Target, an ArsR-family DNA-binding transcriptional regulator from Micrococcales: MIWSQSGKTREIDLQVRTLAHPGRSELRLDAVLSALSDPVRRQIVSQLADVPGEQACSAFQLPVSKSTSTHHFRVLREAGVIEQHYRGTAILNSLRAADLEAQFPGLLRAVLQAAIKEASATATAARPQAGQLNAEV

Starting antibody Fv, with VH and VL each numbered sequentially: VH: EVQLVESGGGLVKPGGSLRLSCAASGYNQYVPPFHWVRQAPGKGLEWIGYIEVINGATHYNEKFKTRFTISVDKAKNSAYLQMNSLRAEDTAVYYCTRGLLFFKILLYWGQGTLVTVSS VL: DIQMTQSPSSLSASVGDRVTITCRASEDISNWLAWYQQKPGKVPKLLIYDASTLHTGVPSRFSGTGSGTDYTLTISSLQPEDVATYFCQQGKNYPWTFGQGTKLEIK

A model of the two together, with the target as the first chain:
């Protein structure tokens, strides 16, 4: 992330310059479908859909590195699936559910319904600690 | 395979207290809210409330709010129902569920734990 | 609180019959209506949500219809394994509330 080192200008520039979002009318079906084609990104979306309000990136326990997680959030933001903004040094995330519904009626809901069906596959992939033999599958 | 295991049910005298536990497994990556629901013997279902694991936010059926408290231990992926000032009418099977707030449903159900309030 | 009234409270029907169970809300619930099946000695299981959407693995003989305050669960051809108590649930407003149940038996 690149900006000037003037403190207050840096915070304003960071929020404005580095967190671009497509407008509602700019949402593209191809971009949205591509963003939702990844199981980690569907996990992010499912959690955002099920918890009202904004969530910091630190509220997510994803099965990937932090740098890979940052990539996934960026893909979702640039596709217009989520909205991100800074609060201090934290980035808060929310689902753009109203925009997605306006442009693609029923799409988000269908994806989340399919995610319920994938629960057994996700449970298998998320096999937890040594003390839970066969618990996920 | 999603599993919810309730424990802590039993016999308690009126005015007593009891703490129910619910351990969840099969969900390390997605942590839907815990809900508590009860069913008196031969009766219908009654929603008690939920807790969001991530932020600890709760929502209660006002009928129970003064006597029942829902809590969560995120590290153990477990929820608890503290019940105080118990009455005979609180006799029921208590279910732990994982509900989806987006769809407004109770999707995964434990086997329940029986609480009997009797002198 | 939104009150949910089911009718009938109990029902006896023959294998192959069309069975209809109704659920009435005390106010508009905008299709935030789910149906659950509880077989004897078992825990409740989700059948239908959004008034008409069949949950994964639920037999196609089950269907849901309705809007506003009036909702219906239909079993098009009753099977022996459908012996259960059926509950509707609204999710429009907290607290989430259930109908008192409809006990379905095979004659």
């Amino acid at each position: 992330m690149i900006w000037s080192q003037s403190g207050k200008t840096r915070e304003i520039d960071l929020q404005v310059r580095t967190l671009a979002h497509p407008g509602r009318s700019e949402l593209r079906l191809d971009a949205v479908l591509s963003a939702l084609s990844d199981p980690v990104r569907r996990q992010i979306v499912s959690q955002l859909a099920d918890v009202p309000g904004e969530q910091a990136c630190s509220a997510f326990q994803l099965p990937v590195s932090k740098s890979t997680s940052t990539h996934h959030f960026r893909v979702l933001r640039e596709a217009g699936v989520i909205e991100q903004h800074y609060r201090g040094t934290a980035i808060l995330n929310s689902l753009r559910a109203a925009d997605l519904e306006a442009q693609f009626p029923g799409l988000l809901r269908a994806v989340l319904q399919a995610a319920i069906k994938e629960a057994s596959a996700t449970a298998t992939a998320a096999r937890p600690q040594a003390g839970q033999l066969n618990a996920e599958v | 395979e999603v599993q919810l295991v309730e424990s802590g049910g039993g016999l308690v005298k009126p005015g007593g207290s009891l703490r129910l536990s619910c351990a969840a497994s099969g969900y390390n990556q997605y942590v839907p809210p815990f809900h508590w629901v009860r069913q008196a013997p031969g009766k219908g279902l009654e929603w008690i409330g939920y807790i969001e694991v991530i932020n600890g936010a709760t929502h209660y059926n006002e009928k129970f709010k003064t006597r029942f408290t829902i809590s969560v231990d995120k590290a153990k992926n477990s929820a608890y129902l503290q019940m105080n000032s118990l009455r005979a009418e609180d006799t029921a099977v208590y279910y732990c569920t994982r509900g989806l707030l987006f769809f407004k449903i109770l999707l995964y159900w434990g086997q329940g734990t029986l609480v009997t309030v009797s002198s | 609180d939104i009150q949910m009234t089911q009718s009938p409270s109990s029902l006896s029907a023959s294998v192959g019959d069309r069975v209809t169970i109704t659920c009435r809300a005390s106010e508009d619930i905008s299709n935030w209506l789910a149906w659950y099946q509880q077989k004897p000695g078992k825990v409740p299981k989700l059948l239908i949500y959004d008034a008409s959407t069949l949950h994964t693995g639920v037999p196609s003989r089950f269907s849901g219809t309705g809007s506003g305050t009036d909702y219906t669960l239909t079993i098009s051809s009753l099977q022996p394994e459908d012996v259960a108590t059926y509950f509707c649930q609204q999710g429009k407003n907290y607290p989430w509330t259930f109908g008192q149940g409809t006990k379905l038996e095979i004659k």

All structures and binding outcomes here come from computed predictions, not measurements.

## Mutant 1

Q: Should we avoid combining, in VH, threonine in place of Asn28, histidine in place of Pro32, arginine in place of Gly99 and tyrosine in place of Phe103?

A: Yes, predicted binding drops sharply. In the starting design, VH Phe103 in CDR-H3 packs against the target's helical Arg109, Leu112, Gln113 and Ile116, while the other three only graze the target. The mutant cannot be placed reliably, so its contacts offer no explanation.

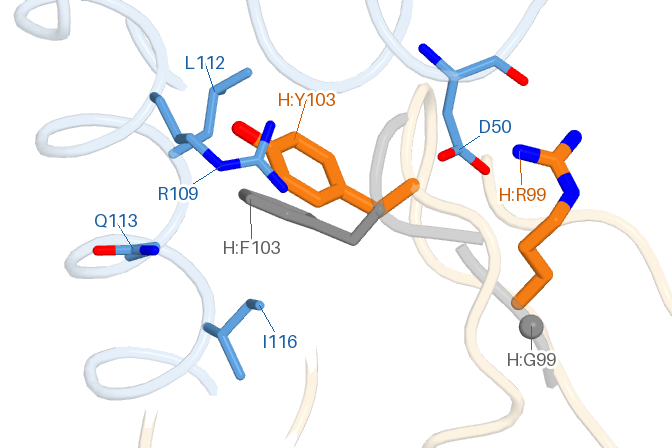
VH Tyr103 and Arg99, overlaid on the earlier pose near target Asp50, Arg109 and Ile116, with old side chains gray, new ones orange and the target blue. Only one of the repeated predictions is pictured each time, with dashes for its possible hydrogen bonds; the text follows the consensus of the predictions, so the two can differ.

## Mutant 2

Q: Is binding better, worse or the same with histidine in place of VH Pro32, glutamine in place of VH Pro33 and tyrosine in place of VL Trp32?

A: Much better, by prediction, and this becomes the working design. Both CDR-H1 prolines merely brushed target Asp50. Now VH His32 packs against target Gln47 and Val51, and VH Gln33 hydrogen-bonds to target Asp50, which proline cannot do. VL Tyr32 remains peripheral. The pose also shifts, bringing VH Tyr30 against target Ala115, Ile116 and Ala119.

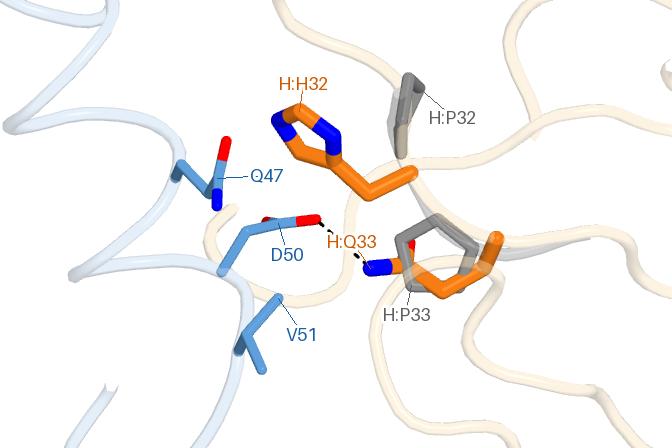
VH His32 and Gln33 with target Gln47, Asp50 and Val51.

## Mutant 3

Q: Does binding survive histidine in place of VH Asn55 and valine in place of VH Leu101?

A: Yes, it is predicted to stay about the same, and the working design stands. VH His55 gains packing against target Gln55. VH Val101 keeps the hydrogen bond to target Asp50, a backbone bond that needs no particular side chain.

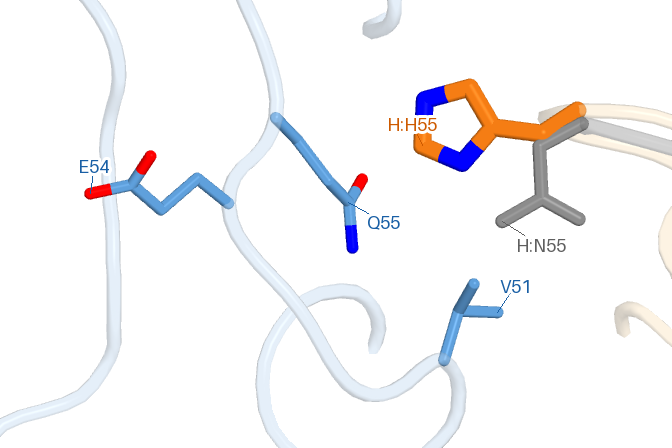
VH His55 with target Val51, Glu54 and Gln55.

## Mutant 4

Q: With leucine in place of both VH Tyr30 and VH Phe103, would the antibody lose grip?

A: Yes, its modelled grip would loosen greatly. VH Leu30 keeps target Ala115 and Ile116 but loses Ser46 and Ala119. VH Leu103 retains only target Gln113. Leucine probably cannot cover these helical surfaces as an aromatic ring does.

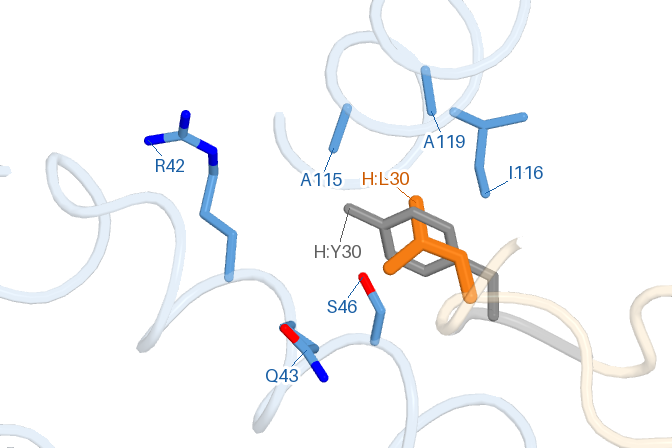
VH Leu30 with target Ser46, Ala115, Ile116 and Ala119.

## Mutant 5

Q: May I ask whether phenylalanine in place of VH Gln29 and proline in place of VH His32 reduce the hold?

A: Yes, the predicted hold is greatly reduced. VH Phe29 loses glutamine's contact with target Gln43, and the restored proline gives up histidine's packing against target Gln47 and Val51. Either mutation could be responsible.

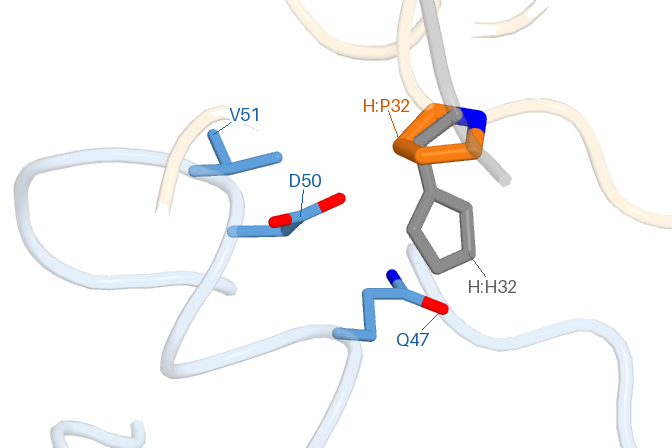
VH Pro32 with target Gln47, Asp50 and Val51.

## Mutant 6

Q: Briefly: histidine in place of VH Gln29, leucine in place of VH Glu52, tyrosine in place of VH Phe103, serine in place of VL Thr56, and binding?

A: Severely impaired, by prediction. VH Tyr103 hydrogen-bonds to the backbone of target Gln113 but leaves Arg109 and Leu112, perhaps to accommodate its hydroxyl. VL Ser56 loses threonine's hydrogen bond to the backbone of target Lys117. VH His29 keeps target Gln43, and VH Leu52 trades target Val51 for Pro52.

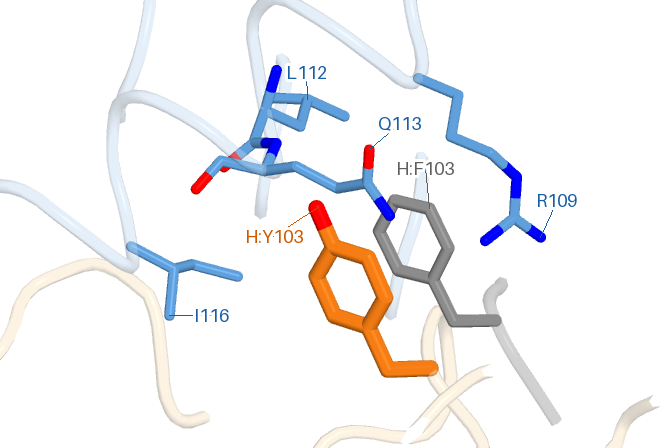
VH Tyr103 with target Arg109, Leu112, Gln113 and Ile116.

## Mutant 7

Q: Should we avoid aspartate in place of VH Asn28, serine in place of VH Glu52, threonine in place of VH Ile54 and glutamate in place of VL His55?

A: No, the combination boosts predicted binding and becomes the working design. In CDR-H2, VH Thr54 packs against target Val51 instead of Gln47, while VH Ser52 recedes from that valine. Nearby, VH Asn55 gains a hydrogen bond to the backbone of target Pro52, so smaller neighbours may let the loop settle. Neither new acidic residue makes steady contact.

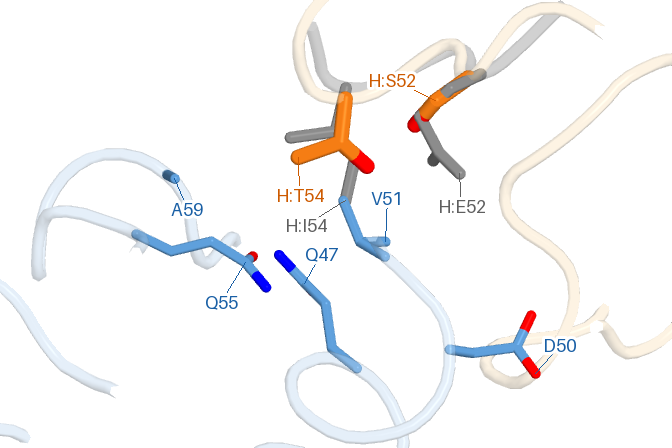
VH Thr54 and Ser52 with target Gln47 and Val51.

## Mutant 8

Q: Is binding better, worse or the same with serine in place of VH Gln33, histidine in place of VH Leu100, leucine in place of VH Phe103 and serine in place of VL Asp50?

A: Much worse, in the model, and the pose is different. The serines lose the hydrogen bond to target Asp50 and the salt bridge to target Arg109, respectively. VH His100 and Leu103 both meet that arginine, but phenylalanine's broad coverage of the helix is gone.

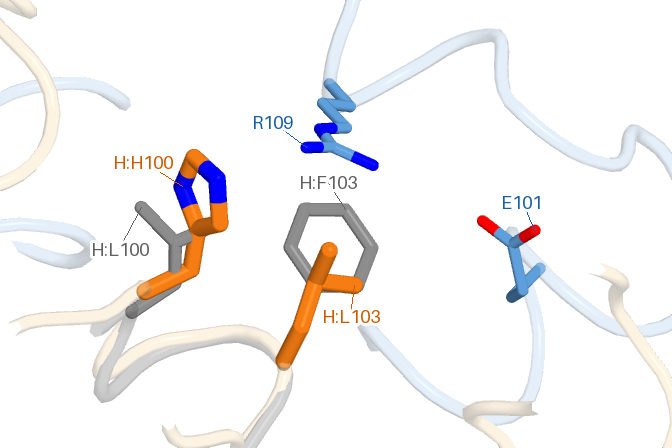
VH Leu103 and His100 near target Glu101 and Arg109, with the old binder overlaid on the new pose.

## Mutant 9

Q: Does binding survive glycine in place of VH Leu101, aspartate in place of VL Ser30 and phenylalanine in place of VL Trp96?

A: No, it is predicted to weaken. VH Gly101 keeps the backbone bond to target Asp50 but loses leucine's packing against target Pro52. Neither VL position makes steady contact before or after, though indirect effects are possible.

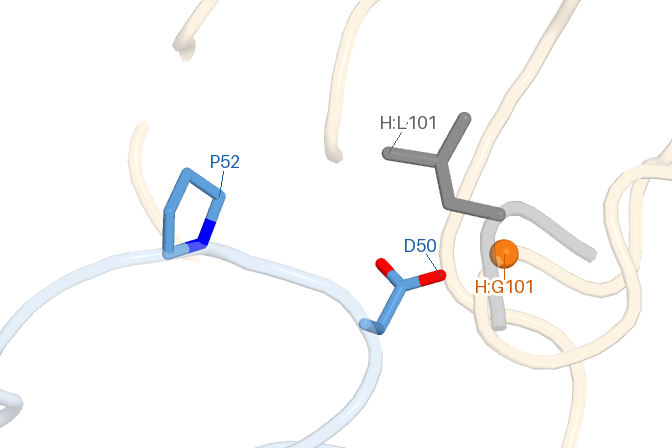
VH Gly101 with target Asp50 and Pro52.

## Mutant 10

Q: With isoleucine in place of VH Leu100 and glycine in place of VH Leu101, would the antibody lose grip?

A: Yes, its computed grip would loosen greatly. VH Ile100, like leucine, only skims the target. VH Gly101 again lacks packing against target Pro52, and VH His32, Thr54 and Asn55 lose contacts with the target's Val51–Pro52 loop.

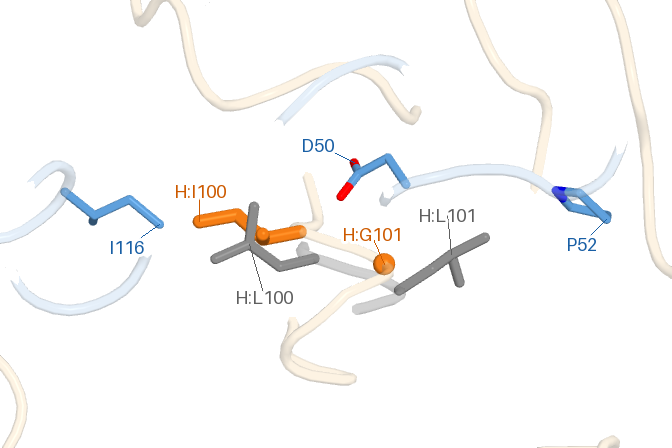
VH Gly101 and Ile100 with target Asp50, Pro52 and Ile116.

## Mutant 11

Q: May I ask whether glycine in place of VH Leu101 and leucine in place of VL Pro95 reduce the hold?

A: No, the predicted hold becomes firmer, and this is the new working design. Packing against target Pro52 is lost at VH 101 as before, and VL Leu95 in CDR-L3 makes no steady contact. However, the pose shifts: VH Gln29 hydrogen-bonds to the backbone of target Pro39, and VH Tyr30 to target Arg42. Glycine's effect seems to depend on its partners, and removing the proline may allow this new fit.

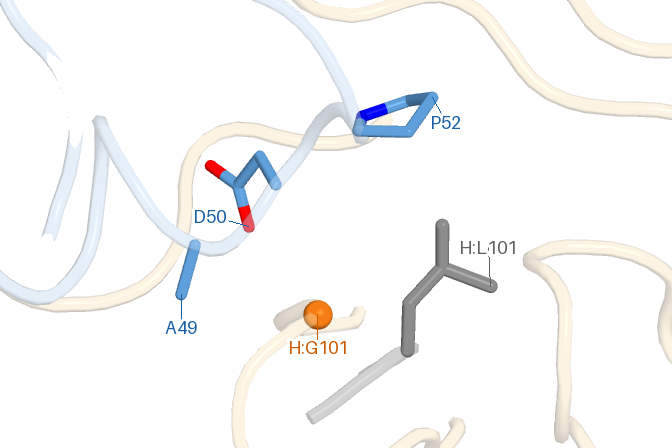
VH Gly101 with target Ala49, Asp50 and Pro52.

## Mutant 12

Q: Briefly: aspartate in place of VH Tyr30, leucine in place of VH Tyr108, proline in place of VL Tyr32, glutamate in place of VL Thr53, and binding?

A: Greatly impaired, by prediction. VH Tyr30 spanned two target helices, touching Arg42, Gln43, Ser46, Ala115, Ile116 and Ala119. Short, charged aspartate only grazes the last of these. VL Glu53 loses threonine's hydrogen bond to target Gln113, and the other two positions lose faint contacts.

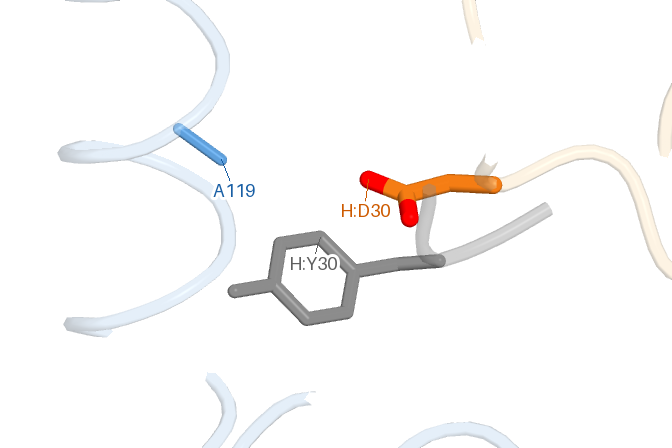
VH Asp30 near target Ala119, with the old binder overlaid on the new pose.

## Mutant 13

Q: Should we avoid serine in place of VH His32, histidine in place of VH Gln33, aspartate in place of VL Tyr32 and glutamate in place of VL Tyr94?

A: Yes, predicted binding drops steeply. VL Tyr94 hydrogen-bonded to the backbone of target Ala49 and covered Asp50, Val51 and Pro52. Glutamate keeps only the proline and may be repelled by the aspartate. VH Ser32 loses packing against target Gln43 and Gln47. Hydrogen bonds from VH Ser32 and His33 to target Asp50, and a new salt bridge from VL Asp32 to target Arg109, do not compensate.

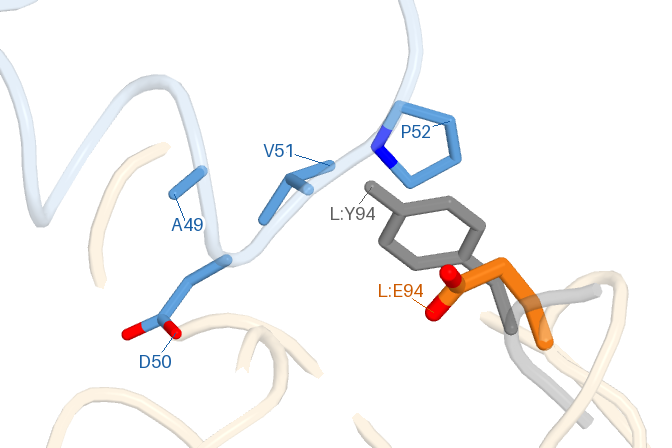
VL Glu94 with target Ala49, Asp50, Val51 and Pro52.

## Mutant 14

Q: Is binding better, worse or the same with threonine in place of both VH Gln33 and VH Gly101, valine in place of VH Thr54 and leucine in place of VL Tyr32?

A: Worse, by prediction. VH Thr33 seems too short to reach target Asp50, although VH Thr101 adds packing there. VH Val54 lacks the hydroxyl for threonine's hydrogen bond to target Gln47. VL Leu32 stays peripheral.

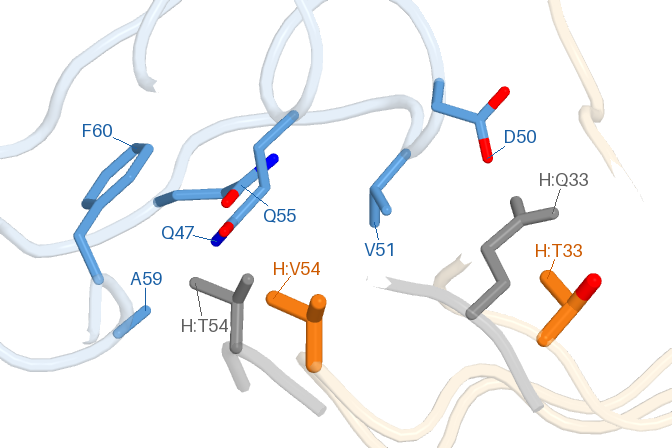
VH Val54 and Thr33 with target Gln47, Asp50 and Val51.

## Mutant 15

Q: Does binding survive aspartate in place of VH Ala57 and asparagine in place of VH Gly101?

A: No, modelled binding weakens. VH Asp57 loses a faint contact with target Val51. VH Asn101 adds packing against target Asp50, but the pose shifts and VH Gln33 loses its hydrogen bond to that residue, possibly through crowding.

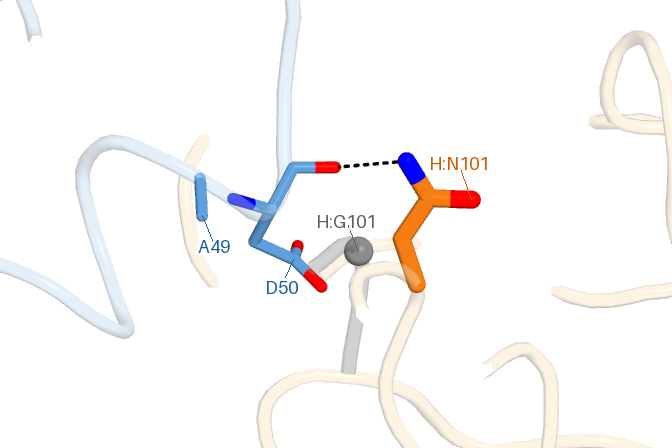
VH Asn101 with target Ala49 and Asp50.

## What the target wants

Mutant 11 is the best overall and is predicted to bind far better than the start. It carries the mutations of mutants 2, 7 and 11: VH: EVQLVESGGGLVKPGGSLRLSCAASGYDQYVHQFHWVRQAPGKGLEWIGYISVTNGATHYNEKFKTRFTISVDKAKNSAYLQMNSLRAEDTAVYYCTRGLGFFKILLYWGQGTLVTVSS VL: DIQMTQSPSSLSASVGDRVTITCRASEDISNYLAWYQQKPGKVPKLLIYDASTLETGVPSRFSGTGSGTDYTLTISSLQPEDVATYFCQQGKNYLWTFGQGTKLEIK

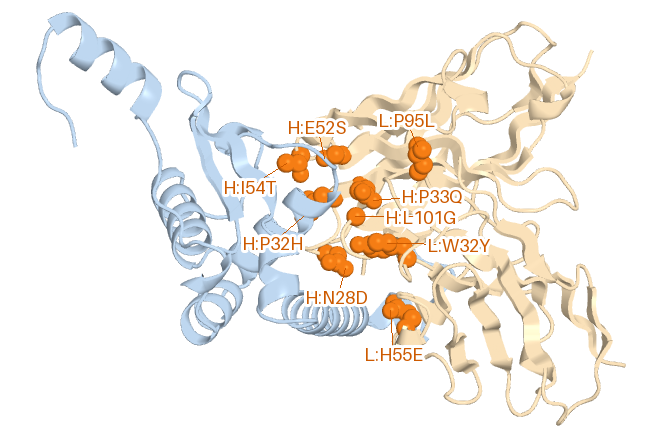
The final complex, with the target pale blue, the binder pale orange and side chains changed from the start as orange spheres.

The predictions favor aromatic rings against the target's helices: tyrosine at VH 30 between Arg42 and Ile116, and phenylalanines at VH 102 and 103 around Arg109 and Leu112. Around target Asp50, they favor hydrogen-bond donors, namely VH Gln33, VH Tyr50 and the backbone of VH 101, with VL Tyr94 covering the adjoining loop. VH His32 and Thr54 suit target Gln47, VL Asp50 pairs with target Arg109, and VL Thr53 bonds to target Gln113.

Because mutations come in groups, individual effects remain inferences. Still, the predictions argue against replacing VH Tyr30, VH Phe103 or VL Tyr94, shortening VH Gln33, or restoring proline at VH 32. Glycine at VH 101 is favored only alongside VL Leu95.